# Side-chain changes in a nanobody designed against a DUF4240 domain-containing protein

The target was a DUF4240 domain-containing protein from Paenibacillaceae.

Target sequence: MYKFFWRITKYDPTNRIKGVYKNEEWTSISEVGKVFSAEKFLLEHYLETESLYVTAINLIMNENNLNTIQVVDLEKYYFDVEKAEFHSIYTDEMKSVYNSVKNGDHIPVYELKLLSQLILREKIWCKFQSREMFVHFGFDYYMYIGSVKECNDSLIKISSSGLFVESFESPYLEE

Starting nanobody, numbered sequentially along the chain: EVQLVESGGGVVQPGGSLRLSCVASRIDLSRHRMAWYRQTPGNQRDWLATITSSGSTYYADSVKGRFTVSRDNAKNTVYLQMNSLRPEDTALYYCRDYPYDYWGQGTLVTVSS

Computed backbone of the complex, before any changes:
């Protein structure tokens, strides 16, 4: 069914030795304000990377001619936007999607953007799935995408944007 | 305060087995995604296995087929069954909850002849 598998992340593979990532880098929005490699990690840096991940998903959806994708294995975590660190980045639309999304829903691209942001900010976890492609999220800001199509145009754009694309089978595949 | 306490580490010969436990207090693990990591000196923590709140399990390639994660919600405990252990499995093993990002203190596993 799926023929092509990628790990698409901000992590440069040259910093990985025998499968272990060696570089000192942030792994979560909760680390905004901490220092990595003598530079303070700022919210704007986080949002820039988040946007690249969301764009990568959208590019591969477009190359597969998808307007919707299914939410599976949905888990929602307690989330109070008024108490959230950086509450200004959580819009009314995001709160609406958080409240309304249900396991098994087929969602359009706009809601997928919002839901992806919520997943990357650790407020929700789920998989995105269709006959044509899937998106899986691991711990530590890892993302895995599989596709029936090779998606070369999308992969070039993703790599040019600053993310790293590796041939890698998702550890979140069901047998 | 939330606490995760790992136990069950020890010294074992190559090819041996060990079962690690992670007991939680002050959180209900049944609603949380839990993970096992390991760390060797000078390295970042390395993700090994995840168990979701619904009981689905996922594994890194380095341990797939040898390690099994499970949970006992009545005991608020997550387990890592480690079989066919190798010297390269020697590490400090941690459990982690999601979404609150709590970590345990770790339990040491040494695989040597």
């Amino acid at each position: 069914m799926y023929k092509f598998f990628w790990r698409i992340t901000k992590y440069d593979p040259t910093n990985r030795i025998k499968g272990v990532y060696k570089n000192e880098e942030w792994t979560s929005i909760s680390e905004v304000g901490k220092v990595f490699s003598a530079e303070k990690f700022l919210l704007e840096h986080y949002l820039e990377t988040e946007s690249l991940y969301v764009t990568a998903i959208n590019l591969i959806m477009n190359e597969n001619n998808l307007n919707t994708i299914q939410v599976v294995d949905l888990e929602k975590y307690y989330f109070d936007v008024e108490k959230a660190e950086f509450h200004s980045i959580y819009t009314d639309e995001m709160k609406s999607v958080y409240n309304s999304v249900k396991n098994g829903d087929h969602i359009p691209v706009y809601e997928l953007k919002l839901l992806s942001q919520l997943i990357l900010r650790e407020k929700i976890w789920c998989k995105f799935q269709s006959r044509e492609m899937f998106v899986h999220f691991g711990f530590d800001y890892y993302m895995y995408i599989g596709s029936v199509k090779e998606c070369n145009d999308s992969l070039i754009k993703i790599s040019s944007s600053g993310l790293f694309v590796e041939s890698f089978e998702s550890p979140y595949l069901e047998e | 305060e939330v606490q995760l306490v790992e136990s069950g580490g020890g010294v074992v010969q190559p090819g041996g087995s060990l079962r690690l436990s992670c007991v939680a207090s002050r959180i209900d693990l049944s609603r949380h995604r839990m993970a096992w990591y390991r760390q060797t000196p000078g390295n970042q923590r390395d993700w090994l296995a995840t168990i979701t709140s619904s009981g689905s399990t996922y594994y890194a390639d380095s341990v797939k087929g040898r390690f099994t994660v499970s949970r006992d919600n009545a005991k608020n405990t997550v387990y890592l069954q480690m079989n066919s252990l190798r010297p390269e499995d020697t590490a400090l093993y941690y459990c982690r909850d999601y979404p609150y990002d709590y970590w345990g203190q770790g339990t040491l596993v040494t695989v040597s002849s």

Every structure and binding outcome described here was predicted by computation rather than measured.

## Step 1: T52I

T52I, in the nanobody's CDR2, was far inferior to the starting design by the score. The threonine had rested against target W125, whereas the variant could not be placed reliably. Isoleucine is larger and lacks a hydroxyl, and either difference may have mattered.

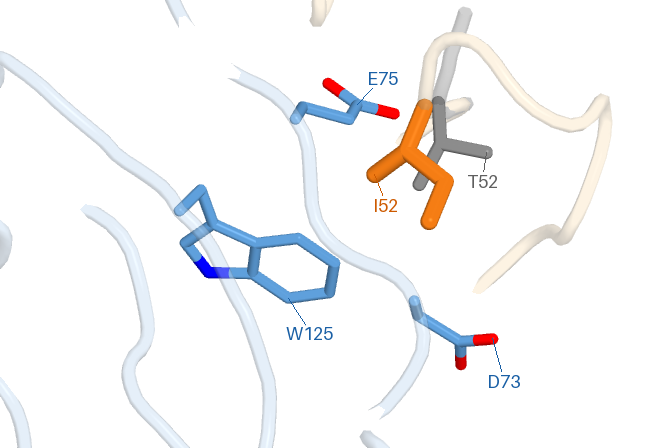
T52I overlaid on the earlier pose, with the old side chain gray, the new one orange and target D73, E75 and W125 blue. The close-ups each come from a single predicted structure, whose polar contacts are dashed; some don't hold up in repeat predictions, and the text doesn't count them.

## Step 2: Y58Q

Y58Q, also in CDR2, was expected to hurt greatly. The tyrosine had hydrogen-bonded to target K127 and lain against P171 and Y172. No dependable binding pose emerged with glutamine, perhaps because a long, flexible polar chain suited this ring-lined surface poorly.

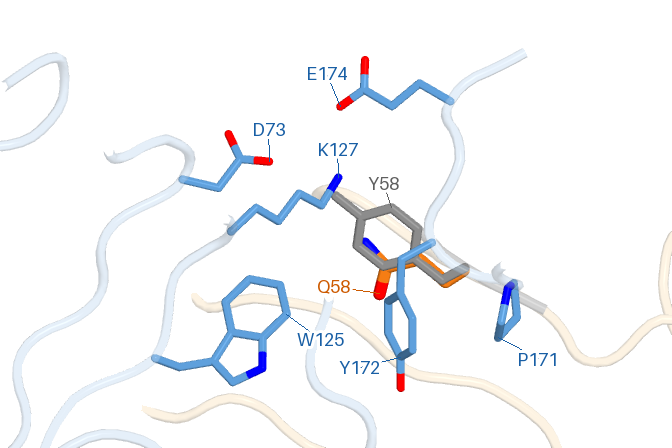
Y58Q near target K127, P171 and Y172.

## Step 3: Y58S

Y58S proved superior by the score and was carried forward. Serine gave up the bond to target K127 but still touched Y172, and it hydrogen-bonded to E175 and the backbone of P171. A hydroxyl held close to the main chain apparently suited these partners.

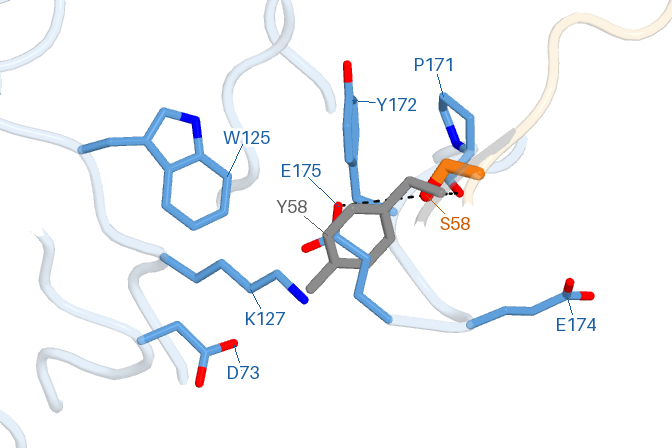
Y58S near target P171, Y172 and E175.

## Step 4: S56K

Adding S56K in CDR2 was expected to help greatly, and the change was kept. Lysine preserved the serine's contact with target E175 and formed a salt bridge with D73. A positive charge plausibly complemented this acidic region, although the gain need not have come from that one bridge.

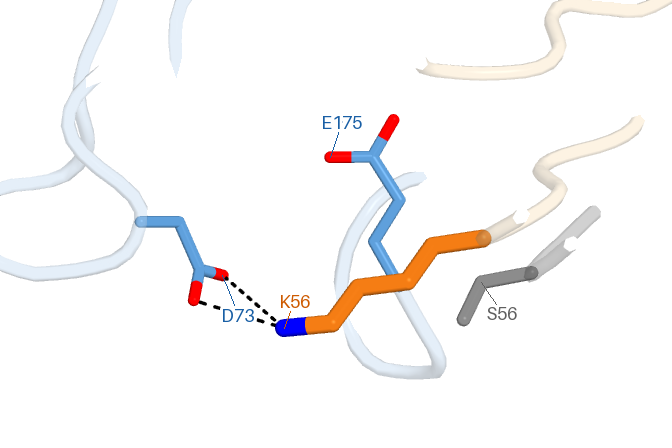
S56K near target D73 and E175.

## Step 5: R31N

By the score, R31N in CDR1 was superior, and it joined Y58S and S56K in the best design so far. Arginine had only grazed target Y77, whereas the new residue made a backbone hydrogen bond to it. Nanobody K56 meanwhile lost its bridge to target D73. Such a bond does not require asparagine, so the benefit may have come from a local adjustment of the loop.

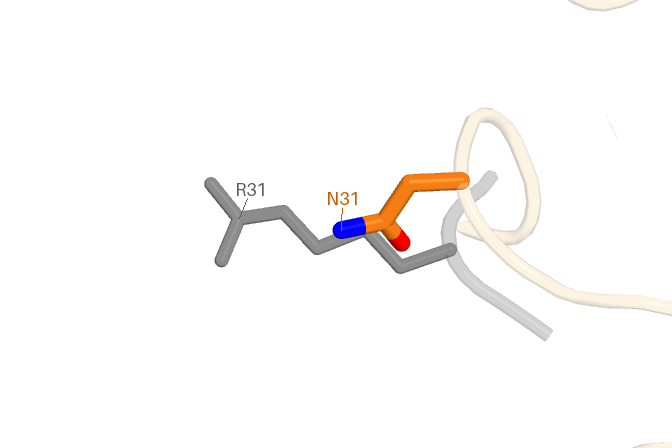
R31N, with no target residue close enough to be drawn.

## Step 6: R33H

R33H, in CDR1, was expected to hurt and was discarded. In the best design so far, the arginine formed salt bridges with target E75 and E175 and lay against W125 and F139. Histidine touched E75 and W125 and hydrogen-bonded to Y77, but lost both bridges and the F139 contact. Its short, polar ring probably covered the aromatic surface less well.

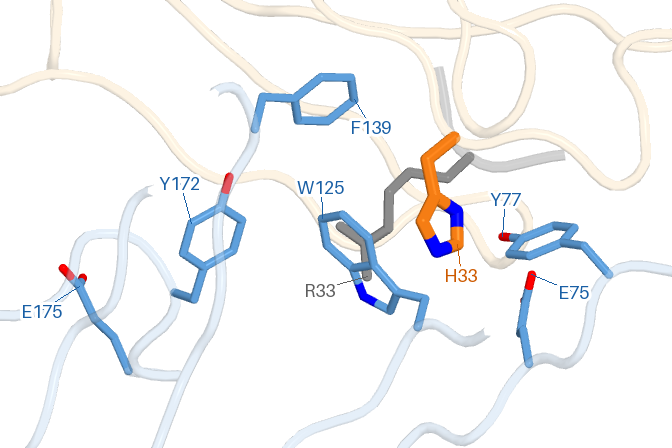
R33H among target E75, Y77, W125, F139 and E175.

## Step 7: P99W

With P99W in CDR3, the design was far inferior by the score. Proline had touched only target Y77, while tryptophan also reached E75, K76, K123 and I124. The broader contact did not explain the outcome. Removing proline's backbone constraint, or placing a bulky ring among charged residues, may have been costly.

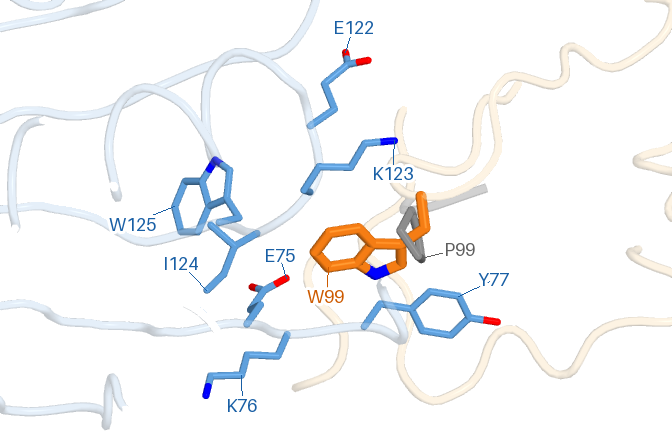
P99W beside target E75, K76, Y77, K123 and I124.

## Step 8: R33G

R33G was expected to hurt severely, and the variant had no trustworthy pose. Glycine left no side chain to cover target W125 and F139 or pair with E75 and E175, and it may also have loosened CDR1.

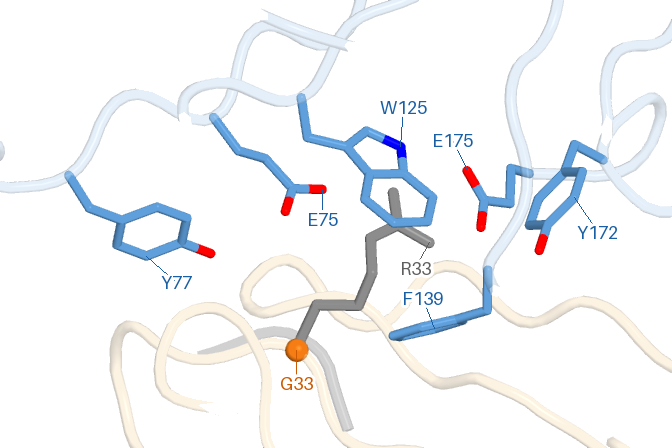
R33G overlaid on the earlier pose, near target E75, W125, F139 and E175.

## Step 9: T50E

T50E, in CDR2, was about level by the score and was not adopted. Glutamate retained the threonine's contact with target F139, and it also touched and hydrogen-bonded to Y172. Nanobody S53 gained hydrogen bonds to target E75, but nanobody R33 lost both salt bridges. These gains and losses may have cancelled.

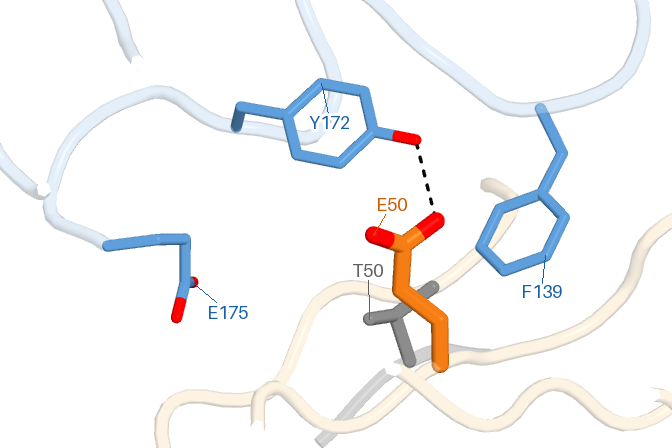
T50E near target F139, Y172 and E175.

## Step 10: S58R

A large decline by the score followed S58R, which left the binding pose uncertain. Arginine removed the hydroxyl that had bonded to target E175 and the P171 backbone. Together with glutamine, it suggested that long, flexible chains fitted poorly here, even with an acidic partner nearby.

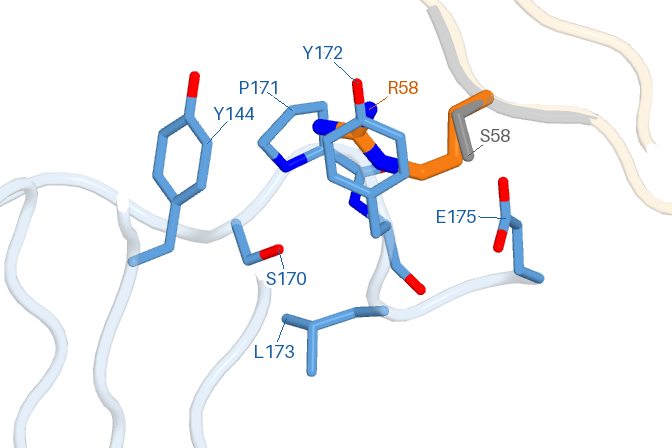
S58R overlaid on the earlier pose, near target P171, Y172 and E175.

## Step 11: Y98F

Y98F, in CDR3, was inferior by the score. The tyrosine had lain against target Y77, W125 and F139 and hydrogen-bonded to the backbone of I124. Phenylalanine kept Y77 and F139 and touched E122, but lost W125 and the hydrogen bond. The hydroxyl, the only chemical difference, probably helped anchor the ring.

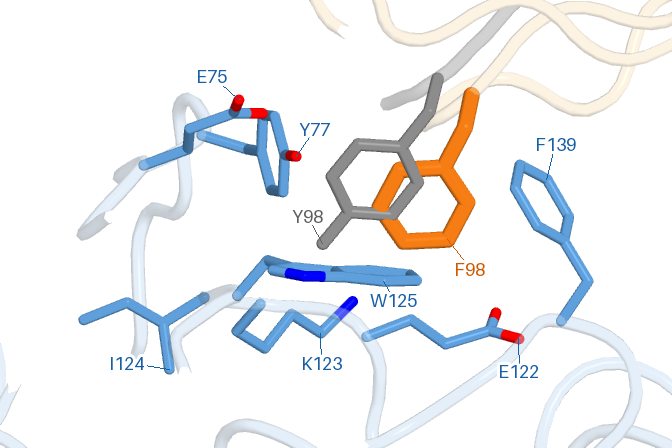
Y98F among target Y77, E122, I124, W125 and F139.

## Step 12: R96N

R96N, also in CDR3, was expected to hurt greatly. Arginine had lain against target F139 and formed a salt bridge with D140. The short, neutral asparagine lost the bridge and scarcely reached F139, suggesting that the position needed length, positive charge or both.

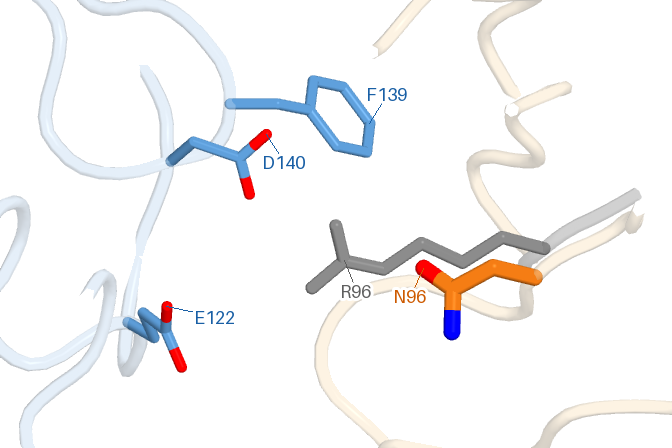
R96N near target E122, F139 and D140.

## Step 13: R33L

R33L was expected neither to help nor to hurt appreciably, so the arginine stayed. Leucine made no salt bridges but touched target E75, W125 and F139, while nanobody T50 gained a hydrogen bond to target Y172. Set beside histidine and glycine, this implied that covering both W125 and F139 mattered more than charge.

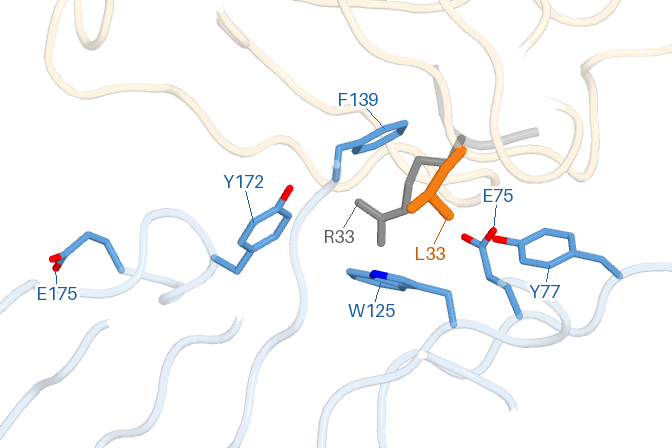
R33L among target E75, W125, F139 and E175.

## Step 14: A35G

The CDR1 change A35G left the design inferior by the score. Alanine's methyl group had sat against target F139, which glycine only brushed, and nanobody R33 also lost its salt bridges. Even this small nonpolar group appeared to help seat the target's ring.

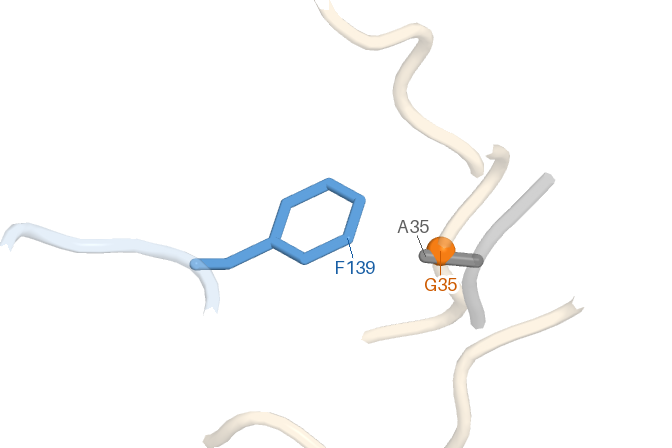
A35G beside target F139.

## Step 15: Y98N

Y98N was expected to hurt and was not kept. Asparagine touched only target F139, losing the tyrosine's contacts with Y77 and W125 and its bond to the I124 backbone. Since phenylalanine had also fallen short, neither a ring nor a polar group alone seemed sufficient.

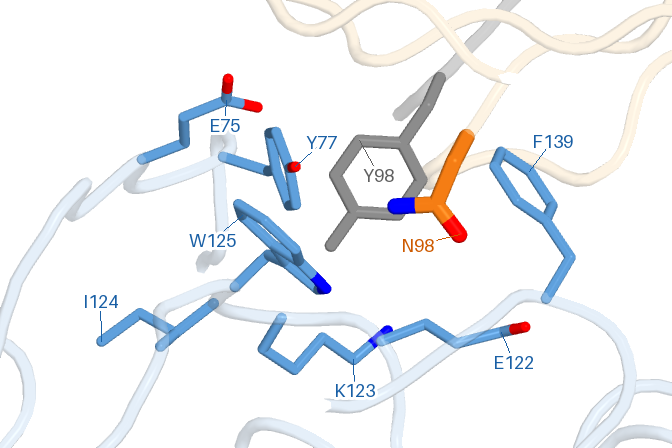
Y98N among target Y77, I124, W125 and F139.

## The final design and the target's preferences

The best design overall was Y58S + S56K + R31N. It was far superior to the start by the score, and its interface was predicted with confidence.

Final nanobody: EVQLVESGGGVVQPGGSLRLSCVASRIDLSNHRMAWYRQTPGNQRDWLATITSSGKTSYADSVKGRFTVSRDNAKNTVYLQMNSLRPEDTALYYCRDYPYDYWGQGTLVTVSS

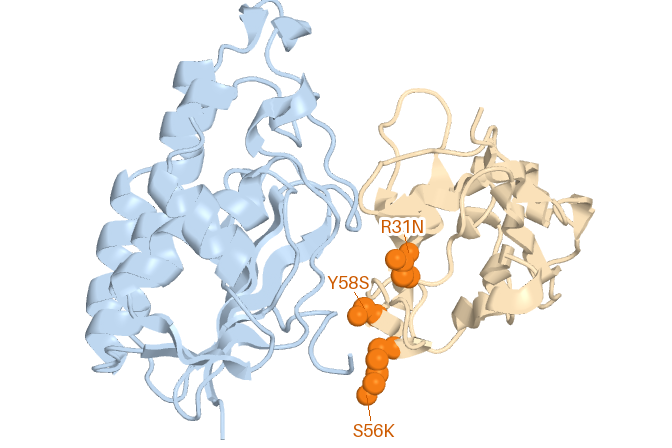
The final complex, with the target pale blue, the nanobody pale orange and the side chains changed by Y58S + S56K + R31N as orange spheres.

The predictions favored close coverage of the target's aromatic patch of Y77, W125 and F139. On the nanobody, this meant arginine or leucine at 33, alanine's methyl at 35, and tyrosine at 98, with its hydrogen bond to the target backbone. Nanobody R96 both covered target F139 and paired with D140. Around the target's C-terminal loop, the favored nanobody residues were a small hydroxyl-bearing serine at 58 and a positively charged lysine at 56. Asparagine was preferred to arginine at 31, and position 50 tolerated threonine or glutamate.

The predictions disfavored glycine at nanobody positions 33 and 35, histidine at 33, long flexible chains at 58, a short neutral residue at 96, and loss of the ring or hydroxyl at 98. They also argued against the bulkier replacements tried for T52 and P99.